# Editing a nanobody against an Aspergillus crystallin-domain protein

The binder covers a patch of strands and loops where aromatic and aliphatic side chains lie alongside several acidic ones. This surface belongs to a beta/gamma crystallin 'Greek key' domain-containing protein from Aspergillus, and the binder is a 114-residue nanobody. Every structure and binding outcome here is computed, and none is measured.

Target sequence: MRLALSFAASALLVTLTAAAPQAQPAPKVTIYNKGEYKGEQVTFAAKGECKSIAPRIESISIPGKSDVWCQVFNNRECQGEGGRVIVDSVAQFSVEEVYPAVICNVFRD

Starting binder: QVQLVESGGGLVQAEGSLRLSCLVSGDTFSLSVLGWYRQAPGKQREFVARIYTDGRTKYADSVRGRFTISKDNSKKTLYLQMGSLQPEDTAVYYCRLNWFPLYWGQGTQVTVSS

This is the structural model for those sequences.
Amino acid sequence: MRLALSFAASALLVTLTAAAPQAQPAPKVTIYNKGEYKGEQVTFAAKGECKSIAPRIESISIPGKSDVWCQVFNNRECQGEGGRVIVDSVAQFSVEEVYPAVICNVFRD
Amino acid sequence: QVQLVESGGGLVQAEGSLRLSCLVSGDTFSLSVLGWYRQAPGKQREFVARIYTDGRTKYADSVRGRFTISKDNSKKTLYLQMGSLQPEDTAVYYCRLNWFPLYWGQGTQVTVSS
Repeated sequence: MRLALSFAASALLVTLTAAAPQAQPAPKVTIYNKGEYKGEQVTFAAKGECKSIAPRIESISIPGKSDVWCQVFNNRECQGEGGRVIVDSVAQFSVEEVYPAVICNVFRD
Repeated sequence: QVQLVESGGGLVQAEGSLRLSCLVSGDTFSLSVLGWYRQAPGKQREFVARIYTDGRTKYADSVRGRFTISKDNSKKTLYLQMGSLQPEDTAVYYCRLNWFPLYWGQGTQVTVSS
């Protein structure tokens, strides 16, 4: 019978790390080229990207209590001065508000 | 161009009060969402309070009931009234304009001593 070598393995230092908070998916925004959430639509995550729709945004759906903010732009490339900041859905932009594009992001709370 | 200038920080004893101001240049004040954030030494910047274009407000749980955010559109000034201050409120306080590109103030130091 072989002698069992009972050398205890060196204690492995197990560091308990708290699990990192899982990133929540960014809320989704939908822009529409007709009022009242109708017509063609583009749905996208609020990640600070320029999104556009032709000929202009006429309505925008923002999820309630989502911490999303959006800024509209008078050009499709989101360049230069933007228009007003929006935090709630808009059922109809006025005829004077010609915004083909938007950037949306989340507040950092 | 938009500039944000914080003022009103300083040294205060625990249970004391301070009011911070943030002057916003340009015409964007009434069109944007405004807020206060703070950063204590060795910590990440954290949300304190926000005021929306329609006047609704939001507060971090740690300051609710002690701090009040407000604004004066005619003076283009954002305020933070801080009451019942505690040593853990010690931080650099920043105002923020949610506007692309994003804008921060340079910060004002608040120090709360025992």

Numbering runs sequentially along each chain, without an antibody scheme. Each design edits the parent, meaning the best binder so far, and edited residues always belong to the binder.

## 1. Gly55Asp and Asn98Phe

Gly55 in CDR2 has no steady target contact, while Asn98 in CDR3 rests on target Trp69 and Phe107. My read is a probable gain in predicted affinity, and both edits carry forward.

Phe98 keeps the same partners, and Asp55 finds none. Binder Arg50 gains a salt bridge to target Asp67, and binder Phe100 settles against target Gln71. A ring plausibly suits the aromatic neighbours of position 98, though the edits are not separated.

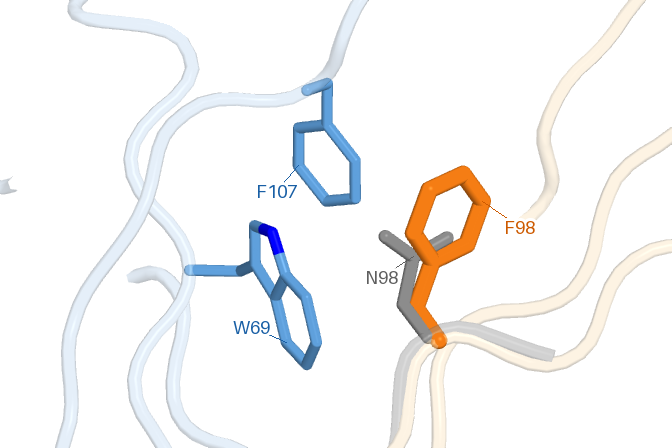
Asn98Phe beside target Trp69 and Phe107, with the old side chain gray, the new one orange and target residues blue. Each close-up shows one of several predicted models, with close polar atoms joined by dashes; the description keeps to bonds found in a majority of the models.

## 2. Lys58Asp and Phe100Arg

Lys58 in CDR2 forms salt bridges with target Asp67 and Asp109. Phe100 in CDR3 contacts target Trp69, Gln71 and Ile103, with a backbone hydrogen bond to Gln71. Carrying these edits, the binder is predicted to bind worse than the parent, which stays.

Asp58 loses the bridges, and binder Arg50 releases target Asp67. Arg100 keeps only Ile103 and the backbone bond. An acid facing acids and reduced packing could both contribute.

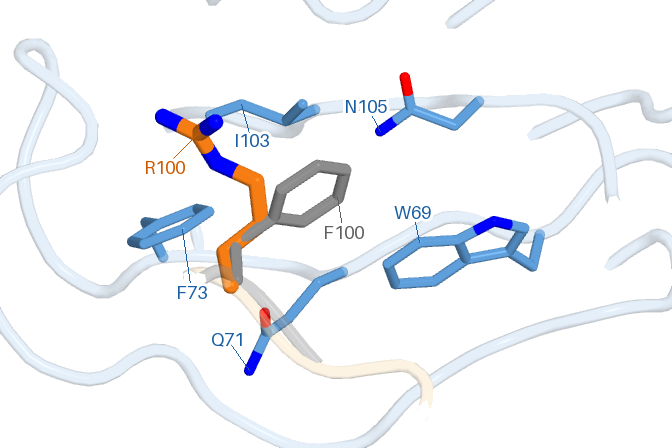
Phe100Arg with target Trp69, Gln71 and Ile103.

## 3. Ser32Leu and Phe98Met

Ser32 in CDR1 grazes target Val85, and Phe98 lies against target Trp69 and Phe107. Introducing these edits sharply decreases predicted affinity, so both are dropped.

The complex cannot be placed reliably, leaving no contacts to interpret. Crowding at 32 and the missing ring at 98 are possible causes.

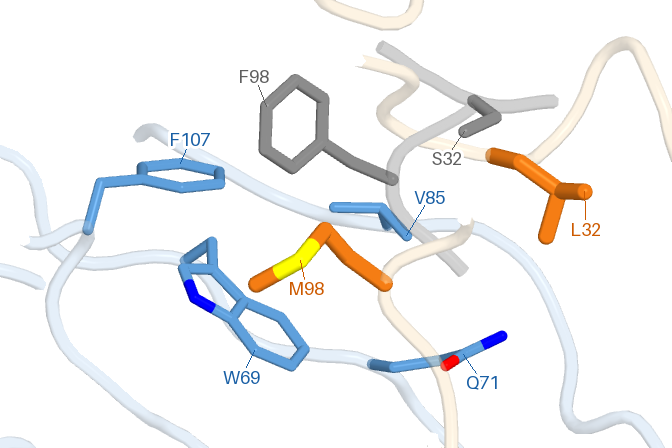
Phe98Met and Ser32Leu with target Trp69, Val85 and Phe107.

## 4. Thr28Val and Phe98Asn

Thr28 in CDR1 just reaches target Glu81, and Phe98 sits on target Trp69 and Phe107. The binder with this pair is a weaker predicted hit than the parent and is set aside.

Both new residues keep the old partners. Binder Phe100 adds target Phe73, but binder Arg50 loses target Asp67. With position 28 so marginal, the ring at 98 seems the likelier cause.

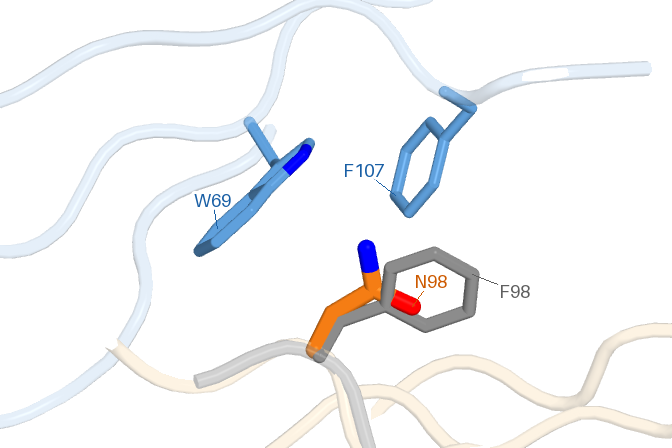
Phe98Asn with target Trp69 and Phe107.

## 5. Leu31Tyr and Phe100Leu

Leu31 in CDR1 leans on target Arg84 and bonds backbone to backbone with target Val85. Phe100 touches target Trp69, Gln71 and Ile103. The pair has essentially no effect on predicted binding, and the parent stays.

Those contacts all persist, and Leu100 adds target Phe73. Position 100 apparently does not require a ring.

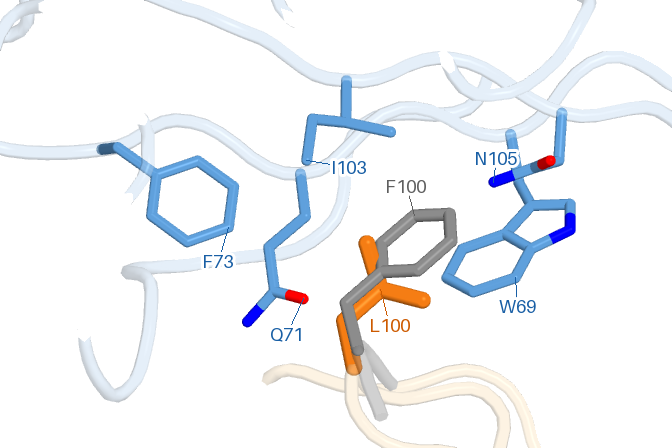
Phe100Leu with target Trp69, Gln71, Phe73 and Ile103.

## 6. Ser32Gly and Tyr52Phe

Ser32 brushes target Val85, while Tyr52 in CDR2 covers target Val87 and Phe107. On evaluation, this binder is expected to bind about as strongly as the parent, which is retained.

Both positions keep their contacts, suggesting that the tyrosine hydroxyl is dispensable. Binder Arg50 loses its bridge to target Asp67, so that bridge alone does not decide outcomes.

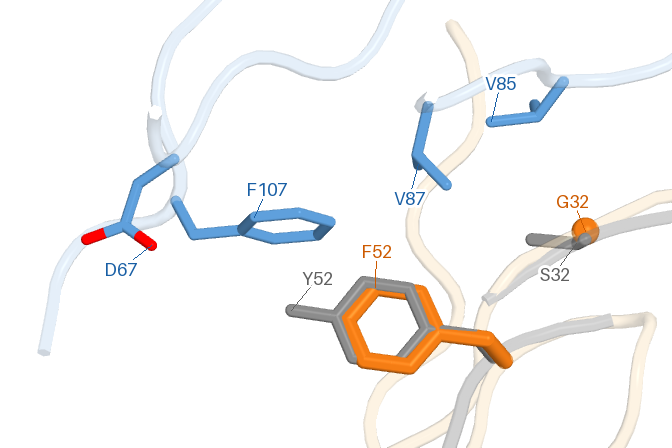
Tyr52Phe and Ser32Gly with target Val85, Val87 and Phe107.

## 7. Thr28Lys and Arg56Lys

Thr28 lightly touches target Glu81, and Arg56 in CDR2 pairs with target Asp88. I read this as a probable large loss in predicted affinity, and neither edit is kept.

Lys28 gains a salt bridge to Glu81, but Lys56 has no steady contact. Arginine's reach and broad charged group may be needed at Asp88, and the new bridge does not appear to compensate.

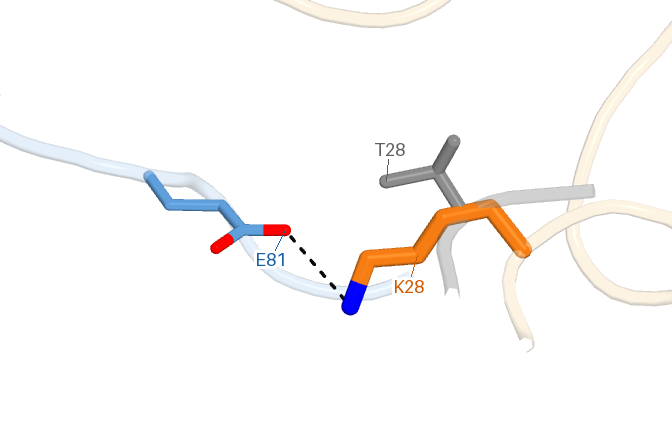
Thr28Lys with target Glu81.

## 8. Ser32Ala and Phe100Asn

Ser32 skims target Val85, and Phe100 meets target Trp69, Gln71 and Ile103. With these edits, the binder is predicted to bind better than the parent and replaces it.

Ala32 still only skims Val85. Asn100 keeps Trp69, Ile103 and the backbone bond, trading packing on Gln71 for a further hydrogen bond to it. That polar match may explain the gain, though alanine could contribute.

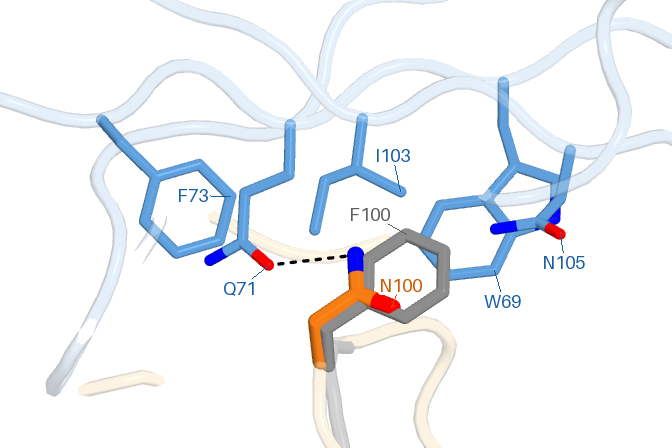
Phe100Asn with target Trp69, Gln71 and Ile103.

## 9. Phe98Asn and Leu102Trp

Phe98 contacts target Trp69 and Phe107, and Leu102 in CDR3 also touches Trp69. Introducing the pair greatly lowers computed affinity, so the parent stands.

No trustworthy binding arrangement emerges. Removing one ring while adding a larger one nearby may disturb CDR3, but there are no contacts to confirm this.

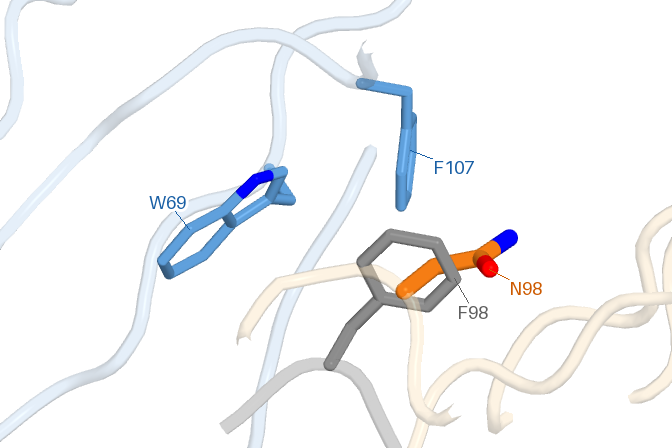
Phe98Asn with target Trp69 and Phe107.

## 10. Phe98Tyr and Asn100Tyr

Phe98 rests on target Trp69 and Phe107. Asn100 touches target Trp69 and Ile103 and hydrogen-bonds to Gln71. The binder with both tyrosines is a weaker modelled hit than the parent and is discarded.

Tyr98 keeps its partners, but Tyr100 loses Trp69 and the extra Gln71 bond. Binder Arg50 also loses target Asp67. The losses at 100 offer a likely reason, without clearing the hydroxyl at 98.

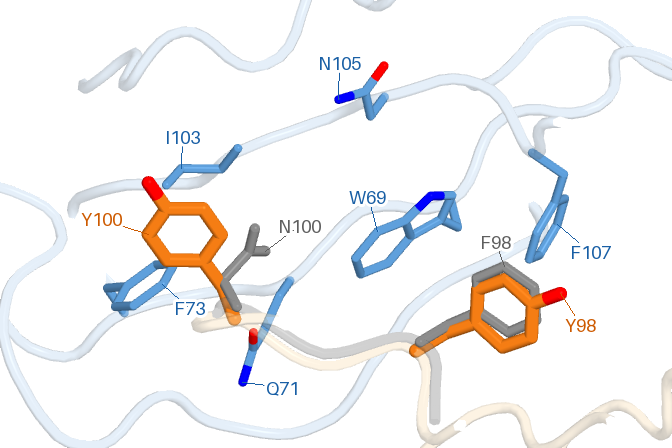
Asn100Tyr and Phe98Tyr with target Trp69, Gln71, Ile103 and Phe107.

## 11. Val33Met and Lys58Tyr

Val33 in CDR1 touches target Phe107, and Lys58 bridges target Asp67 and Asp109. The pair greatly weakens predicted binding and is dropped.

Tyr58 makes no steady contact. Met33 keeps Phe107, but binder Tyr52 loses it. The missing positive charge probably hurts, and the longer methionine may displace Tyr52.

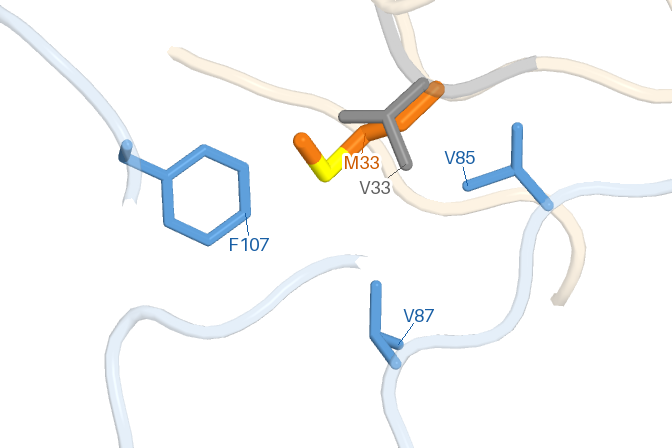
Val33Met with target Val85, Val87 and Phe107.

## 12. Leu34Val and Leu102Gly

Leu34 in CDR1 has no lasting target contact, while Leu102 lies against target Trp69. Once evaluated, this binder is predicted to bind more strongly than the parent, and both edits carry forward.

Neither new residue holds a target contact, so the contacts do not explain the gain. A change in how the loops settle is one possibility.

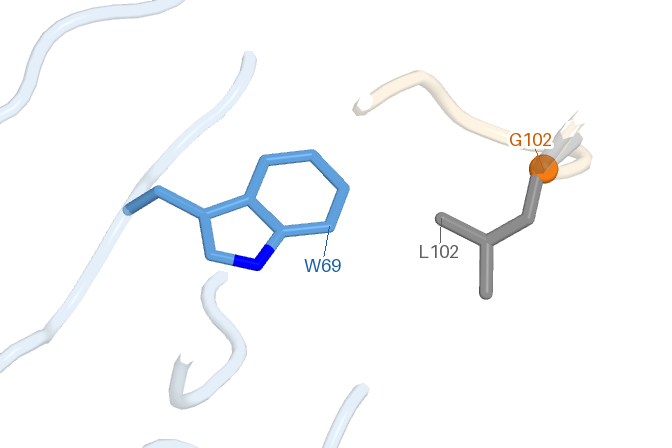
Leu102Gly with target Trp69.

## 13. Tyr52Ala and Asn100Thr

Tyr52 covers target Val87 and Phe107, and Asn100 engages target Trp69, Gln71 and Ile103. My read is a probable loss in modelled affinity, so the parent stays.

Ala52 reaches only Val87. Thr100 preserves the Gln71 hydrogen bonds but exchanges Trp69 and Ile103 for target Phe73, while binder Trp99 loses target Gly82. Thinner coverage of the target's aromatics is a plausible cause.

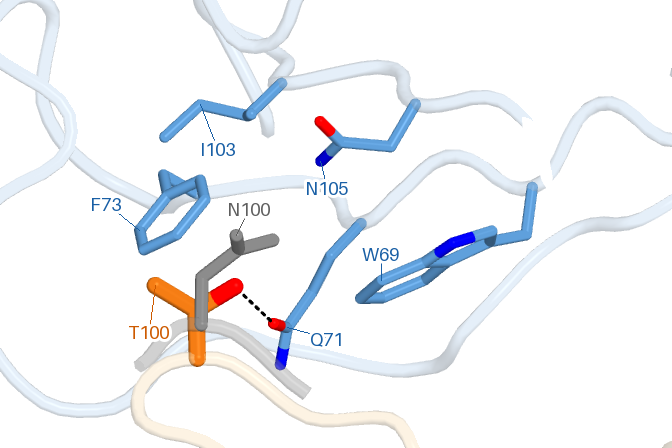
Asn100Thr with target Trp69, Gln71, Phe73 and Ile103.

## 14. Leu31Trp and Ala32Ile

Leu31 contacts target Arg84 and the backbone of Val85, a residue that Ala32 grazes. Carrying this pair, the binder is expected to bind far worse than the parent, and neither edit is kept.

The contacts are unchanged and do not explain the drop. Extra bulk may strain CDR1, which would fit the result with Leu32 in design 3.

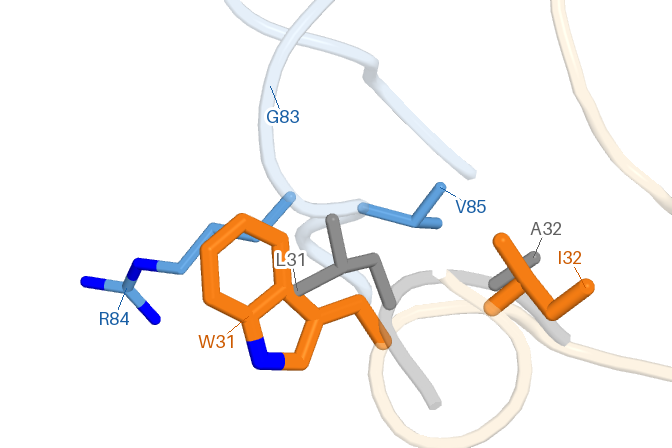
Leu31Trp and Ala32Ile with target Gly83, Arg84 and Val85.

## 15. Val33Ile and Arg50Tyr

Val33 and the CDR2 residue Arg50 both touch target Phe107, and Arg50 also bridges target Asp67 and Asp109. Introducing these edits steeply reduces predicted affinity, leaving the parent in place.

Both positions keep Phe107, and Ile33 adds target Val85. Tyr50 cannot form salt bridges, however, and binder Lys58 loses Asp109. Added packing seems a poor substitute for charge pairing.

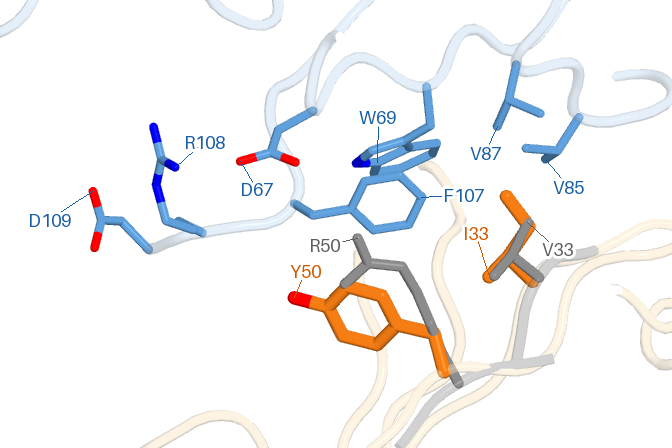
Val33Ile and Arg50Tyr with target Asp67, Val85, Phe107 and Asp109.

## 16. Arg50His and Lys58Arg

Arg50 and Lys58 each pair with target Asp67 and Asp109, and Arg50 also lies on target Phe107. The binder with these edits is a weaker predicted hit than the parent and is set aside.

His50 retains only Phe107, and Arg58 only Asp67. In the binder's framework, Tyr37 loses its hydrogen bond to the backbone of target Arg108, and Phe47 leaves target Asp109. Shorter and mostly neutral, histidine probably cannot hold this end of the target as arginine does.

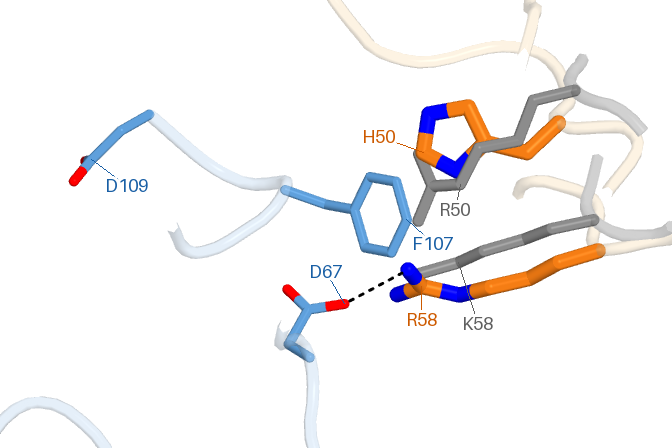
Arg50His and Lys58Arg with target Asp67, Phe107 and Asp109.

## 17. Ala32Val and Arg50Tyr

Ala32 brushes target Val85, while Arg50 engages target Asp67, Asp109 and Phe107. The pair severely weakens computed binding and is dropped.

Val32 gains nothing. Tyr50 keeps Phe107 and hydrogen-bonds to Asp67, but the salt bridges disappear. Binder Tyr37 releases target Arg108, and binder Asn100 loses target Ile103 and its extra Gln71 bond. Lost charge and bulk at 32 are both plausible causes.

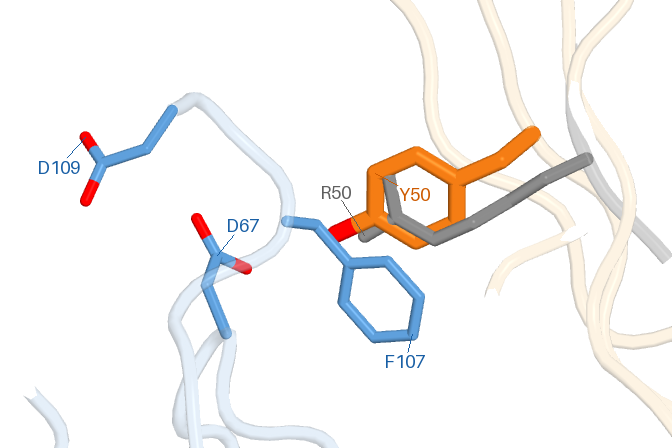
Arg50Tyr with target Asp67, Phe107 and Asp109.

## The resulting binder

Design 12 is the overall best, carrying Ser32Ala, Leu34Val, Gly55Asp, Asn98Phe, Phe100Asn and Leu102Gly. It is predicted to bind far better than the starting binder, with a confidently modelled interface.

Final sequence: QVQLVESGGGLVQAEGSLRLSCLVSGDTFSLAVVGWYRQAPGKQREFVARIYTDDRTKYADSVRGRFTISKDNSKKTLYLQMGSLQPEDTAVYYCRLFWNPGYWGQGTQVTVSS

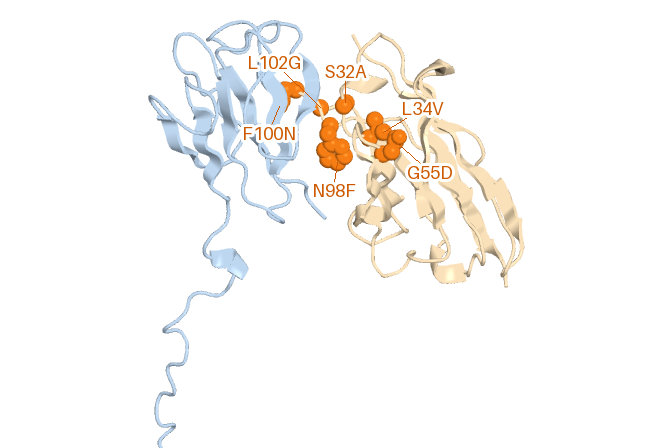
The final complex, with the target pale blue, the binder pale orange and side chains that differ from the start as orange spheres.

## What this target wants

Because the edits come in pairs, preferences at single positions are inferences. The predictions favor positive charges facing the target's acids: binder Arg50 and Lys58 at target Asp67 and Asp109, and binder Arg56 at target Asp88.

Over target Trp69 and Phe107, they favor binder Phe98, with Val33 and a tyrosine or phenylalanine at 52 also covering Phe107. At binder position 100, asparagine combines contact with target Trp69 and hydrogen bonding to Gln71, while leucine appears tolerated. Binder Leu31, Tyr37, Phe47 and Trp99 complete the interface.

The predictions also favor a small residue at binder position 32, and glycine at 102 together with valine at 34. They argue against bulk at 32, replacing Phe98, losing the Trp69 contact at 100, and changing the basic CDR2 residues, even by swapping lysine and arginine.